The target is the peptidase C39 domain of HlyB, the alpha-hemolysin translocation ATP-binding protein of Escherichia coli. The binding site spans helical segments, their adjoining loops and a neighbouring patch of strands.

Target sequence: SCHKIDYGLYALEILAQYHNVSVNPEEIKHRFDTDGTGLGLTSWLLAAKSLELKVKQVKKTIDRLNFIFLPALVWREDGRHFILTKISKEVNRYLIFDLEQRNPRVLEQSEFEALYQGHIILI

The binder is an antibody Fv, with its heavy chain (HC) and light chain (LC) each numbered sequentially.

Starting design: VH: QVQLVQSGAEVKKPGASVKVSCKASGYTFTEYLMHWVRQAPGQGLEWMGRISPKSGKTKYAPRLQDRVTMTRDTSTSTVYMELSSLRSEDTAVYYCARNERPRGMDYWGQGTTVTVSS VL: DVVMTQSPLSLPVTLGQPASISCKSSQSDVVRLFLTNLHWFQQRPGQSPRRLIYKVDNRASGVPDRFSGSGSGTDFTLKISRVEAEDVGVYYCMQSFGGSATFGQGTRLEIK

Co-folded model of the target and the binder:
């Protein structure tokens, strides 16, 4: 009941490899998740920088997301992060990788608005 | 302005080793991964491996991992690829190529011809 | 072990006509199929390779707009809308993930 999946770590594995970096998730956990509760935002950014990734956490309104480089990590306060990979503005659809289901999903505007809390990590 | 200049052609006997250099200029050396790719005469491109100039960490193609070593010297902005126990099928042009993450290899060296003949 | 398969391997084309090159990946991993690092390179005779297209459909700097890329999943295509004499050479697709890279076997484009 207490062993939750660290979606931040899973996202880091995916995004680092997308950027052609090998990842040892056990090493990352050892170095950056010292209390065993999963990667918080600060620890996530430090872990990403240790992998030589150029990361930046920003606060952006949804209308500003059309001008960022994707894929990017949508950070959620409850730890249920997801990867935003494409925005189809003409049809107001958001293509994401759902870290919980381990599958892509297409979100409608209202669904995305319900999940997006304004924080995104650019890579 | 980005330039990758490789060492000159080499002729080697089977069983020997070769070390090819790739000197980078025109950019911050430690900020880009460097790949090595070879091309046998009349053949396609074969990825050999890559190195991070910042950390020195490497990843090699499984077919070559027992024989290839990549190193770097940050003081001279130079990457090295050493291939040991040479065989005639290692005759190829060897290229270094800078990685623009995640966009692949944006700049390539001029190539270094290595000929392995008995 | 990912294999990138190009077709055709030899592509004779009349000047001014379109050309199309296929690249198929043996990749089965859902993440890699969805987050695709597929690139195209051109190697003119006697020259080092140069990047044409990155991340499926983005033209690299200085590449003419007659070159375009498309595809998803395991199937990708490079198109040249009107072949010019300077387009003679060998074209390679490449997929990368996790620091590894795999090239297709190459497609030789020739003017007939």
């Amino acid at each position: 009941s207490c062993h939750k999946i660290d979606y931040g770590l899973y996202a880091l594995e995916i995004l680092a490899q997308y950027h052609n970096v090998s990842v040892n998730p056990e090493e990352i956990k050892h170095r950056f998740d010292t209390d065993g509760t999963g990667l918080g935002l600060t620890s996530w950014l430090l872990a990403a920088k240790s992998l030589e990734l150029k990361v930046k956490q920003v606060k952006k309104t949804i209308d500003r997301l059309n001008f960022i480089f994707l894929p990017a990590l949508v950070w959620r306060e409850d730890g249920r992060h997801f990867i935003l990979t494409k925005i189809s503005k003409e049809v107001n659809r958001y293509l994401i990788f759902d870290l919980e289901q381990r599958n892509p999903r297409v979100l409608e505007q209202s669904e995305f608005e319900a999940l997006y809390q304004g924080h995104i990590i650019l890579i | 302005q980005v330039q990758l200049v490789q060492s000159g052609a080499e002729v080697k006997k089977p069983g020997a080793s070769v070390k090819v250099s790739c000197k980078a200029s025109g950019y911050t050396f430690t900020e880009y991964l460097m790949h090595w790719v070879r091309q046998a005469p009349g053949q396609g491109l074969e990825w050999m491996g890559r190195i991070s100039p910042k950390s020195g960490k490497t990843k090699y193609a499984p077919r070559l991992q027992d024989r290839v070593t990549m190193t770097r010297d940050t003081s001279t902005s130079t990457v090295y690829m050493e291939l040991s126990s040479l065989r005639s099928e290692d005759t190829a042009v060897y290229y270094c190529a800078r990685n623009e993450r995640p966009r692949g290899m944006d700049y390539w060296g001029q190539g270094t011809t290595v000929t392995v003949s008995s | 072990d990912v294999v990138m398969t190009q077709s055709p391997l030899s592509l004779p084309v009349t000047l001014g006509q379109p050309a199309s090159i296929s690249c198929k990946s043996s990749q089965s991993d859902v993440v890699r199929l969805f987050l695709t690092n597929l690139h195209w390179f051109q190697q003119r005779p006697g020259q080092s390779p140069r990047r044409l297209i990155y991340k499926v459909d983005n033209r690299a700097s200085g590449v003419p707009d007659r070159f375009s890329g498309s595809g998803s999943g395991t199937d990708f295509t490079l198109k040249i809308s009107r072949v010019e004499a300077e387009d003679v050479g060998v074209y390679y697709c490449m997929q990368s993930f996790g620091g590894s890279a795999t090239f297709g076997q190459g497609t030789r484009l020739e003017i007939k």

All structures and binding effects described here are computed predictions, and none has been checked by experiment.

In the starting design, CDR-L1 lies against a largely hydrophobic surface that includes target I14, T85, L95 and F97. CDR-L3 follows target Q17 to S22, while the HC loops reach target Y18, H19, E52 and K54. Each variant is built on and compared with the reference, the best design up to that point.

## Variant 1: LC L35V

With LC L35V in place, predicted binding falls. The CDR-L1 leucine rests against target Y18, P71 and T85. Valine keeps Y18 and picks up I14 but no longer reaches P71 or T85, and neighbouring LC F34 loses target L95 and I96. The shorter side chain probably seats the loop less well on the strands. The starting design remains the reference.

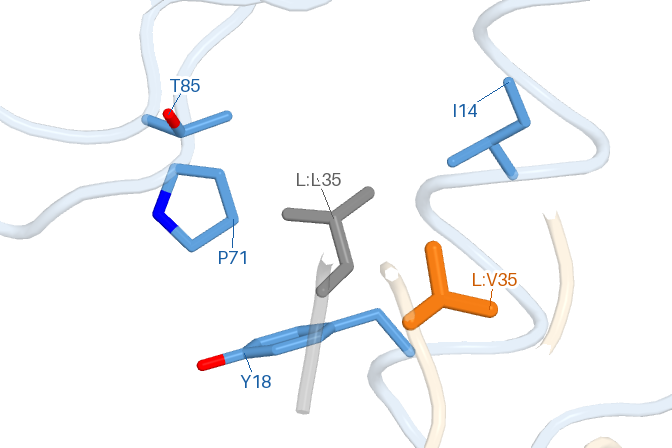
LC L35V beside target I14, Y18, P71 and T85, with the old side chain in gray, the new one in orange and target residues in blue. Only one of the repeated predictions is pictured each time, with dashes for its possible hydrogen bonds; the text follows the consensus of the predictions, so the two can differ.

## Variant 2: LC V31Q and LC F34A

The variant carrying LC V31Q and F34A is predicted to be a far weaker binder than the reference. In CDR-L1, V31 contacts target I14 and F97, while F34 covers target T85, L95, I96, F97 and P104. Glutamine only grazes P104, and alanine retains just L95 and P104. Reduced hydrophobic burial is the likely cause, though the cost cannot be divided between the mutations. Neither is kept.

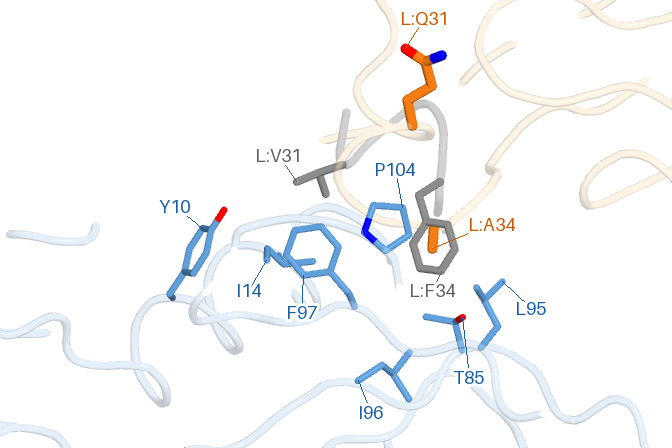
LC F34A and V31Q with target Y10, I14, T85, L95, I96, F97 and P104.

## Variant 3: LC T36Y

The computed binding outcome for LC T36Y, relative to the reference, is a loss. This CDR-L1 threonine has only marginal contact with target Y18, and tyrosine finds no stable partner. Adjacent LC L35 also loses target T85, suggesting that the bulky ring disturbs the loop without adding anything to the interface. Threonine stays.

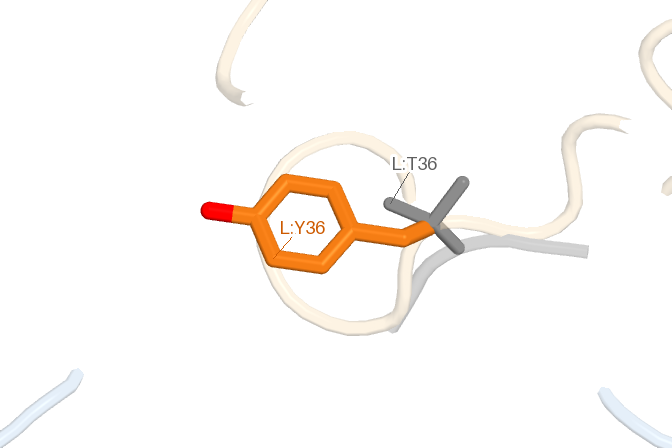
LC T36Y, with no target residue near enough to be drawn.

## Variant 4: HC E31Y and LC V30T

With HC E31Y and LC V30T in place, the binder appears to roughly match the reference in predicted binding. In CDR-H1, tyrosine replaces a salt bridge to target K54 with a glancing contact. In CDR-L1, threonine skims target F97, R102, N103 and P104 just as valine does. Unless the effects cancel, both positions seem tolerant. Neither mutation is carried forward.

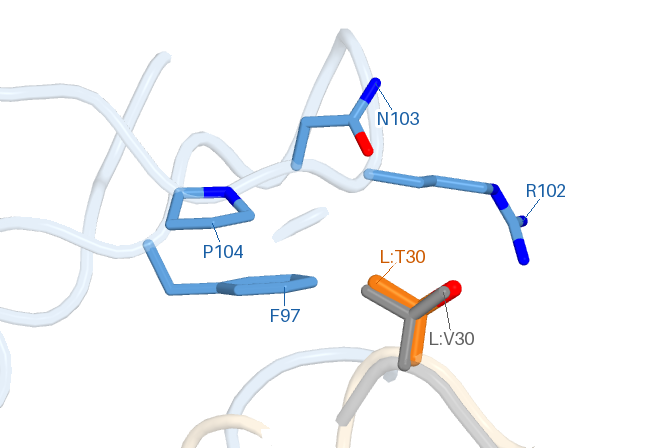
LC V30T near target F97, R102, N103 and P104.

## Variant 5: LC S96M and LC F97W

LC S96M and F97W are predicted to render the binder more potent than the reference at binding the target. Both lie in CDR-L3. Methionine exchanges serine's hydrogen bond to target N20 for packing against that residue. Tryptophan keeps phenylalanine's contacts with target Q17 and Y18, extends to I14 and hydrogen-bonds to Q17.

The indole's larger surface and NH donor plausibly suit this partly polar helix face, although the gain can only be assigned to the pair. This variant becomes the reference.

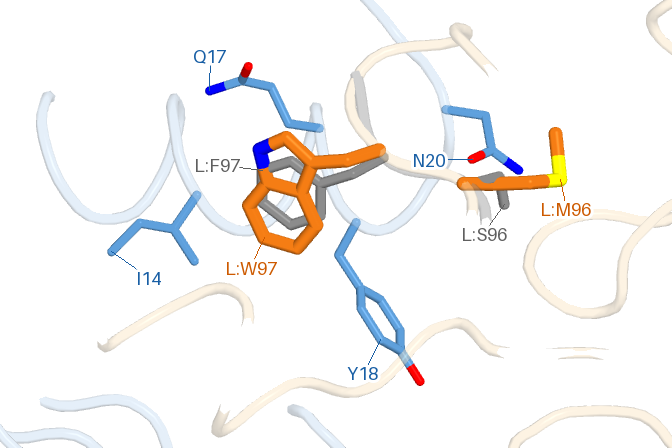
LC F97W and S96M with target I14, Q17, Y18 and N20.

## Variant 6: HC S52D and LC W97F

When HC S52D and LC W97F are introduced, modelled binding drops sharply. In CDR-H2, a serine that hydrogen-bonds to target E52 gives way to a negative charge beside that glutamate. The hydrogen bonds from HC S55 and R101 to target E52 also disappear. In CDR-L3, phenylalanine gives up target I14 and the hydrogen bond to Q17. Charge repulsion and the smaller ring may both contribute, and the reference is unchanged.

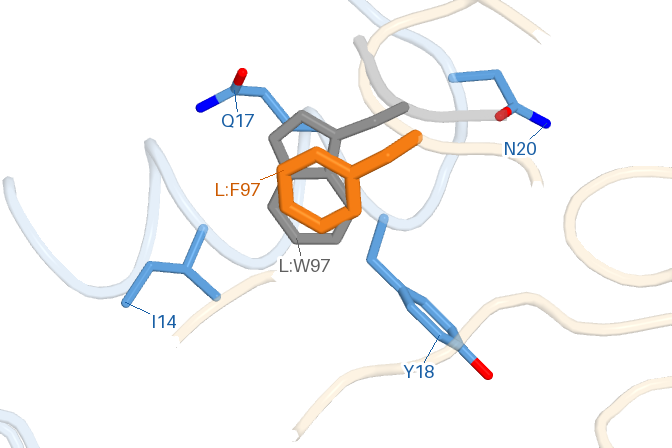
LC W97F with target I14, Q17, Y18 and N20.

## Variant 7: LC W97I

With LC W97I in place, predicted binding falls steeply. Where tryptophan spans target I14, Q17 and Y18, isoleucine merely brushes Q17 and has no side-chain hydrogen-bond donor. Contacts from HC E31, K54 and P102 are lost as well. Hydrophobicity alone seems insufficient here, and a broad aromatic face is probably needed to cover the helix. Tryptophan is retained.

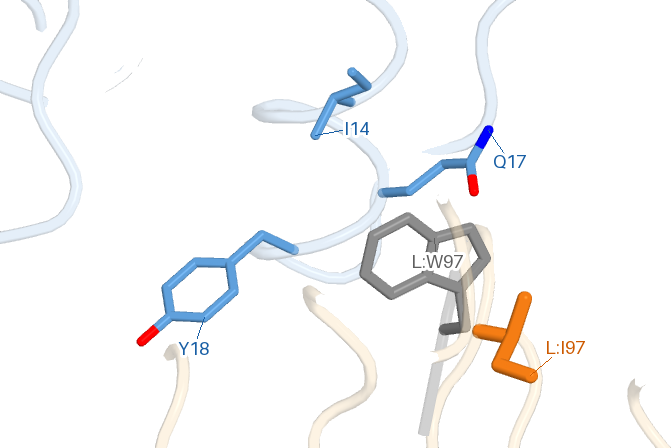
LC W97I with target I14, Q17 and Y18.

## Variant 8: HC K54R

The HC K54R variant is essentially no different from the reference in predicted binding. Lysine and arginine at this CDR-H2 position both lie against target E52, and the other contacts are unchanged. Either long, positive side chain appears to suit the acidic neighbour. The reference keeps lysine.

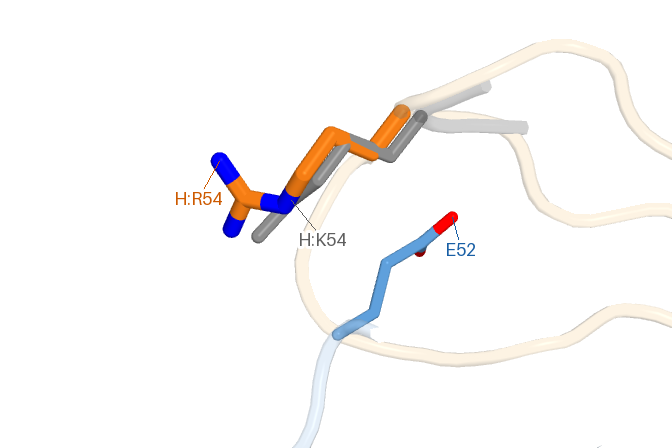
HC K54R beside target E52.

## Variant 9: LC G99Y

For LC G99Y, the predicted binding outcome against the reference is a loss. The CDR-L3 glycine makes a main-chain hydrogen bond with the backbone of target N20. Tyrosine instead contacts target V21 and S22, with a backbone hydrogen bond to S22, and LC W97 loses its hydrogen bond to target Q17. The added bulk may shift a loop that depends on close backbone approach. Glycine stays.

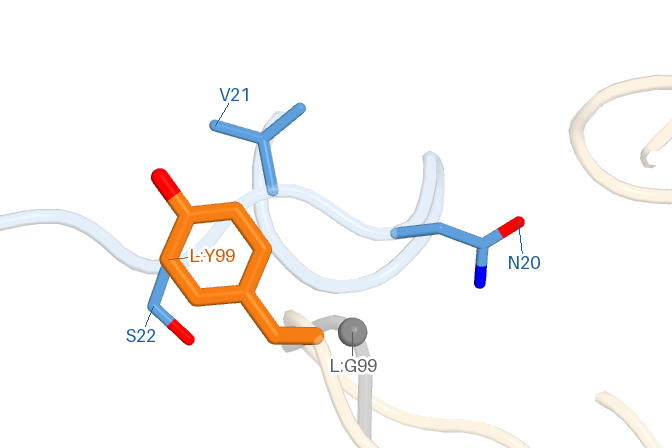
LC G99Y with target N20, V21 and S22.

## Variant 10: HC P102A

With HC P102A in place, the binder is expected to bind about as well as the reference. Alanine preserves this CDR-H3 proline's packing against target Y18 and H19, so the ring seems dispensable. Nearby, HC R101 gains a backbone hydrogen bond to target N20 and loses its bond to the target E52 backbone, while LC G99 loses its bond to N20. The mutation is not adopted.

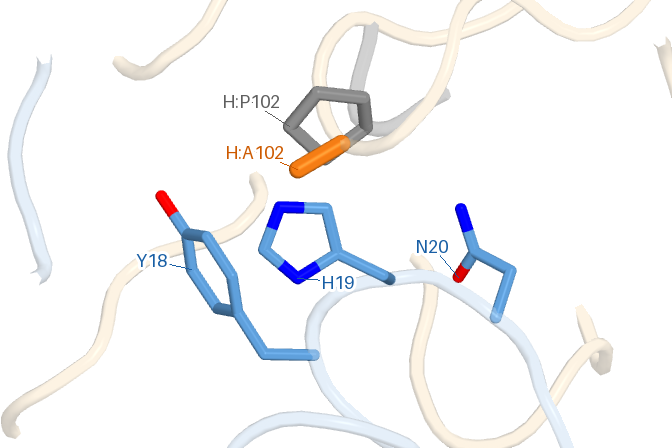
HC P102A with target Y18, H19 and N20.

## Variant 11: LC N37P

LC N37P is predicted to make the binder more potent than the reference at binding the target. The CDR-L1 asparagine hydrogen-bonds to the backbone of target Y18, whereas proline packs against that residue. LC L35 meanwhile loses target Y18 and P71, so the contacts alone do not explain the gain. Proline may hold the loop in a favorable shape. It joins LC M96 and W97 in the new reference.

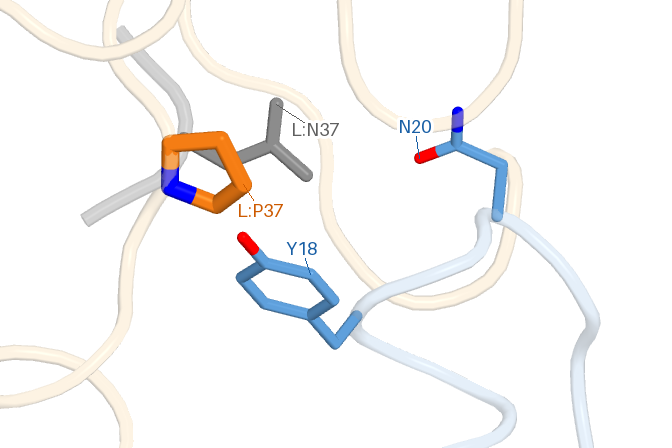
LC N37P with target Y18 and N20.

## Variant 12: HC S55Y

When HC S55Y is introduced, modelled binding holds about steady. This CDR-H2 position trades a hydrogen bond to target E52 for packing against it, and LC W97 loses contact with target I14. The new packing may offset these losses. Serine remains in the reference.

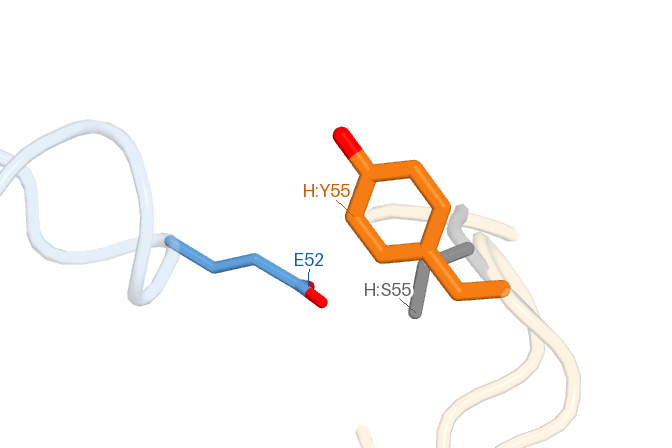
HC S55Y beside target E52.

## Variant 13: LC L35Y and LC G98V

With LC L35Y and G98V in place, predicted binding falls far below the reference. Before mutation, L35 in CDR-L1 contacts target T85, and G98 in CDR-L3 forms a backbone hydrogen bond with target Q17. The variant cannot be placed reliably on the target, so its contacts are unknown. Either larger side chain could crowd the interface, and valine could also restrict the backbone. Both mutations are set aside.

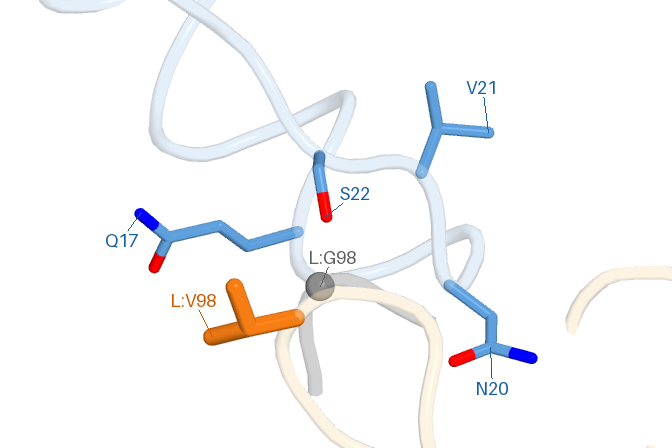
LC G98V with target Q17, N20, V21 and S22.

## Variant 14: LC L35V and LC M96S

The variant carrying LC L35V and M96S is computed to be a much weaker binder than the reference. Valine contacts target Y18 in place of T85, serine scarcely reaches target N20 where methionine packed, and LC W97 loses target I14. LC L35V alone is already unfavorable in variant 1. The larger loss here hints that methionine matters too, but the backgrounds differ. Neither mutation is kept.

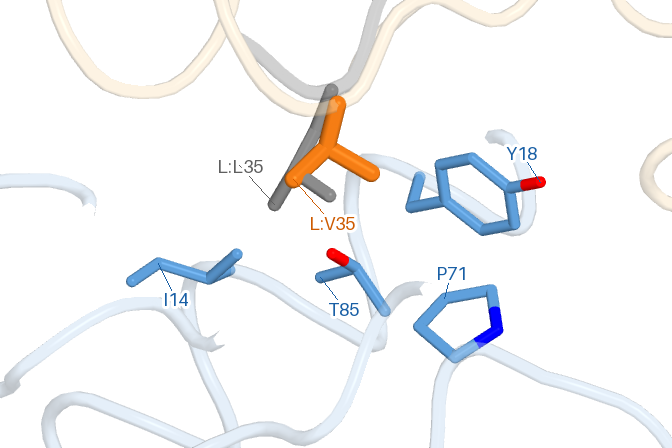
LC L35V with target I14, Y18, P71 and T85.

## Variant 15: HC L33F

The predicted binding outcome for HC L33F, compared with the reference, is a slight gain. The CDR-H1 leucine makes only a faint contact with target N20. Phenylalanine settles against target V21 and E52, and HC R101 adds packing against target N20. The ring probably fills spare room between the target loops. This mutation is kept.

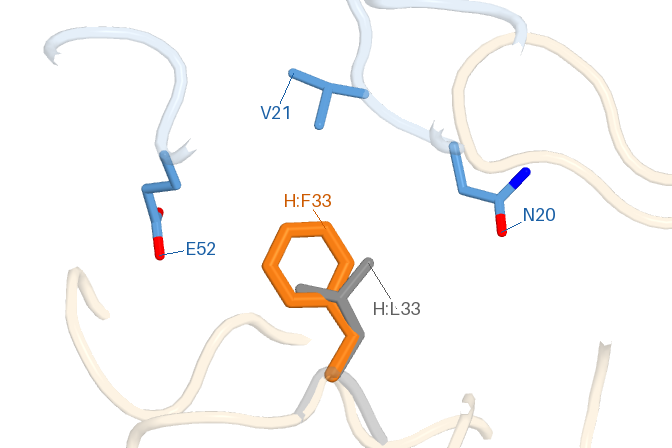
HC L33F with target N20, V21 and E52.

## The best design and the target's preferences

Variant 15 is the best design overall. It combines LC S96M, LC F97W, LC N37P and HC L33F, and is predicted to bind far better than the starting design.

Final design: VH: QVQLVQSGAEVKKPGASVKVSCKASGYTFTEYFMHWVRQAPGQGLEWMGRISPKSGKTKYAPRLQDRVTMTRDTSTSTVYMELSSLRSEDTAVYYCARNERPRGMDYWGQGTTVTVSS VL: DVVMTQSPLSLPVTLGQPASISCKSSQSDVVRLFLTPLHWFQQRPGQSPRRLIYKVDNRASGVPDRFSGSGSGTDFTLKISRVEAEDVGVYYCMQMWGGSATFGQGTRLEIK

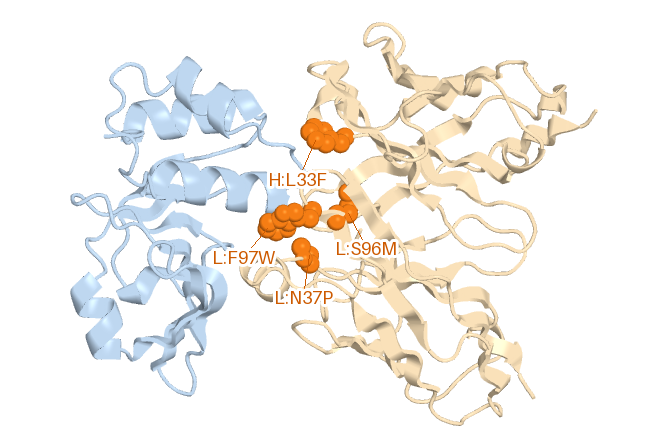
The whole final complex, with the target in pale blue, the binder in pale orange and side chains that differ from the start as orange spheres.

Along target I14 to S22, the predictions favor a broad aromatic side chain at LC 97, best supplied by tryptophan alongside methionine at LC 96. They also favor proline at LC 37 against target Y18, and keeping glycine at LC 98 and 99, where the backbones meet. Over the target's strands, they favor retaining the hydrophobic LC V31, F34 and L35. Around target E52, they favor a neutral hydrogen-bond donor at HC 52 and, slightly, phenylalanine at HC 33. The evidence for LC 31, 34, 96 and 98 and for HC 52 comes only from paired mutations.

HC 31, 54, 55 and 102 and LC 30 appear to tolerate the substitutions examined. The changes to avoid, by these predictions, are shrinking the hydrophobic side chains that anchor CDR-L1, removing the aromatic ring at LC 97, adding bulk at LC 36 or the CDR-L3 glycines, and placing a negative charge beside target E52.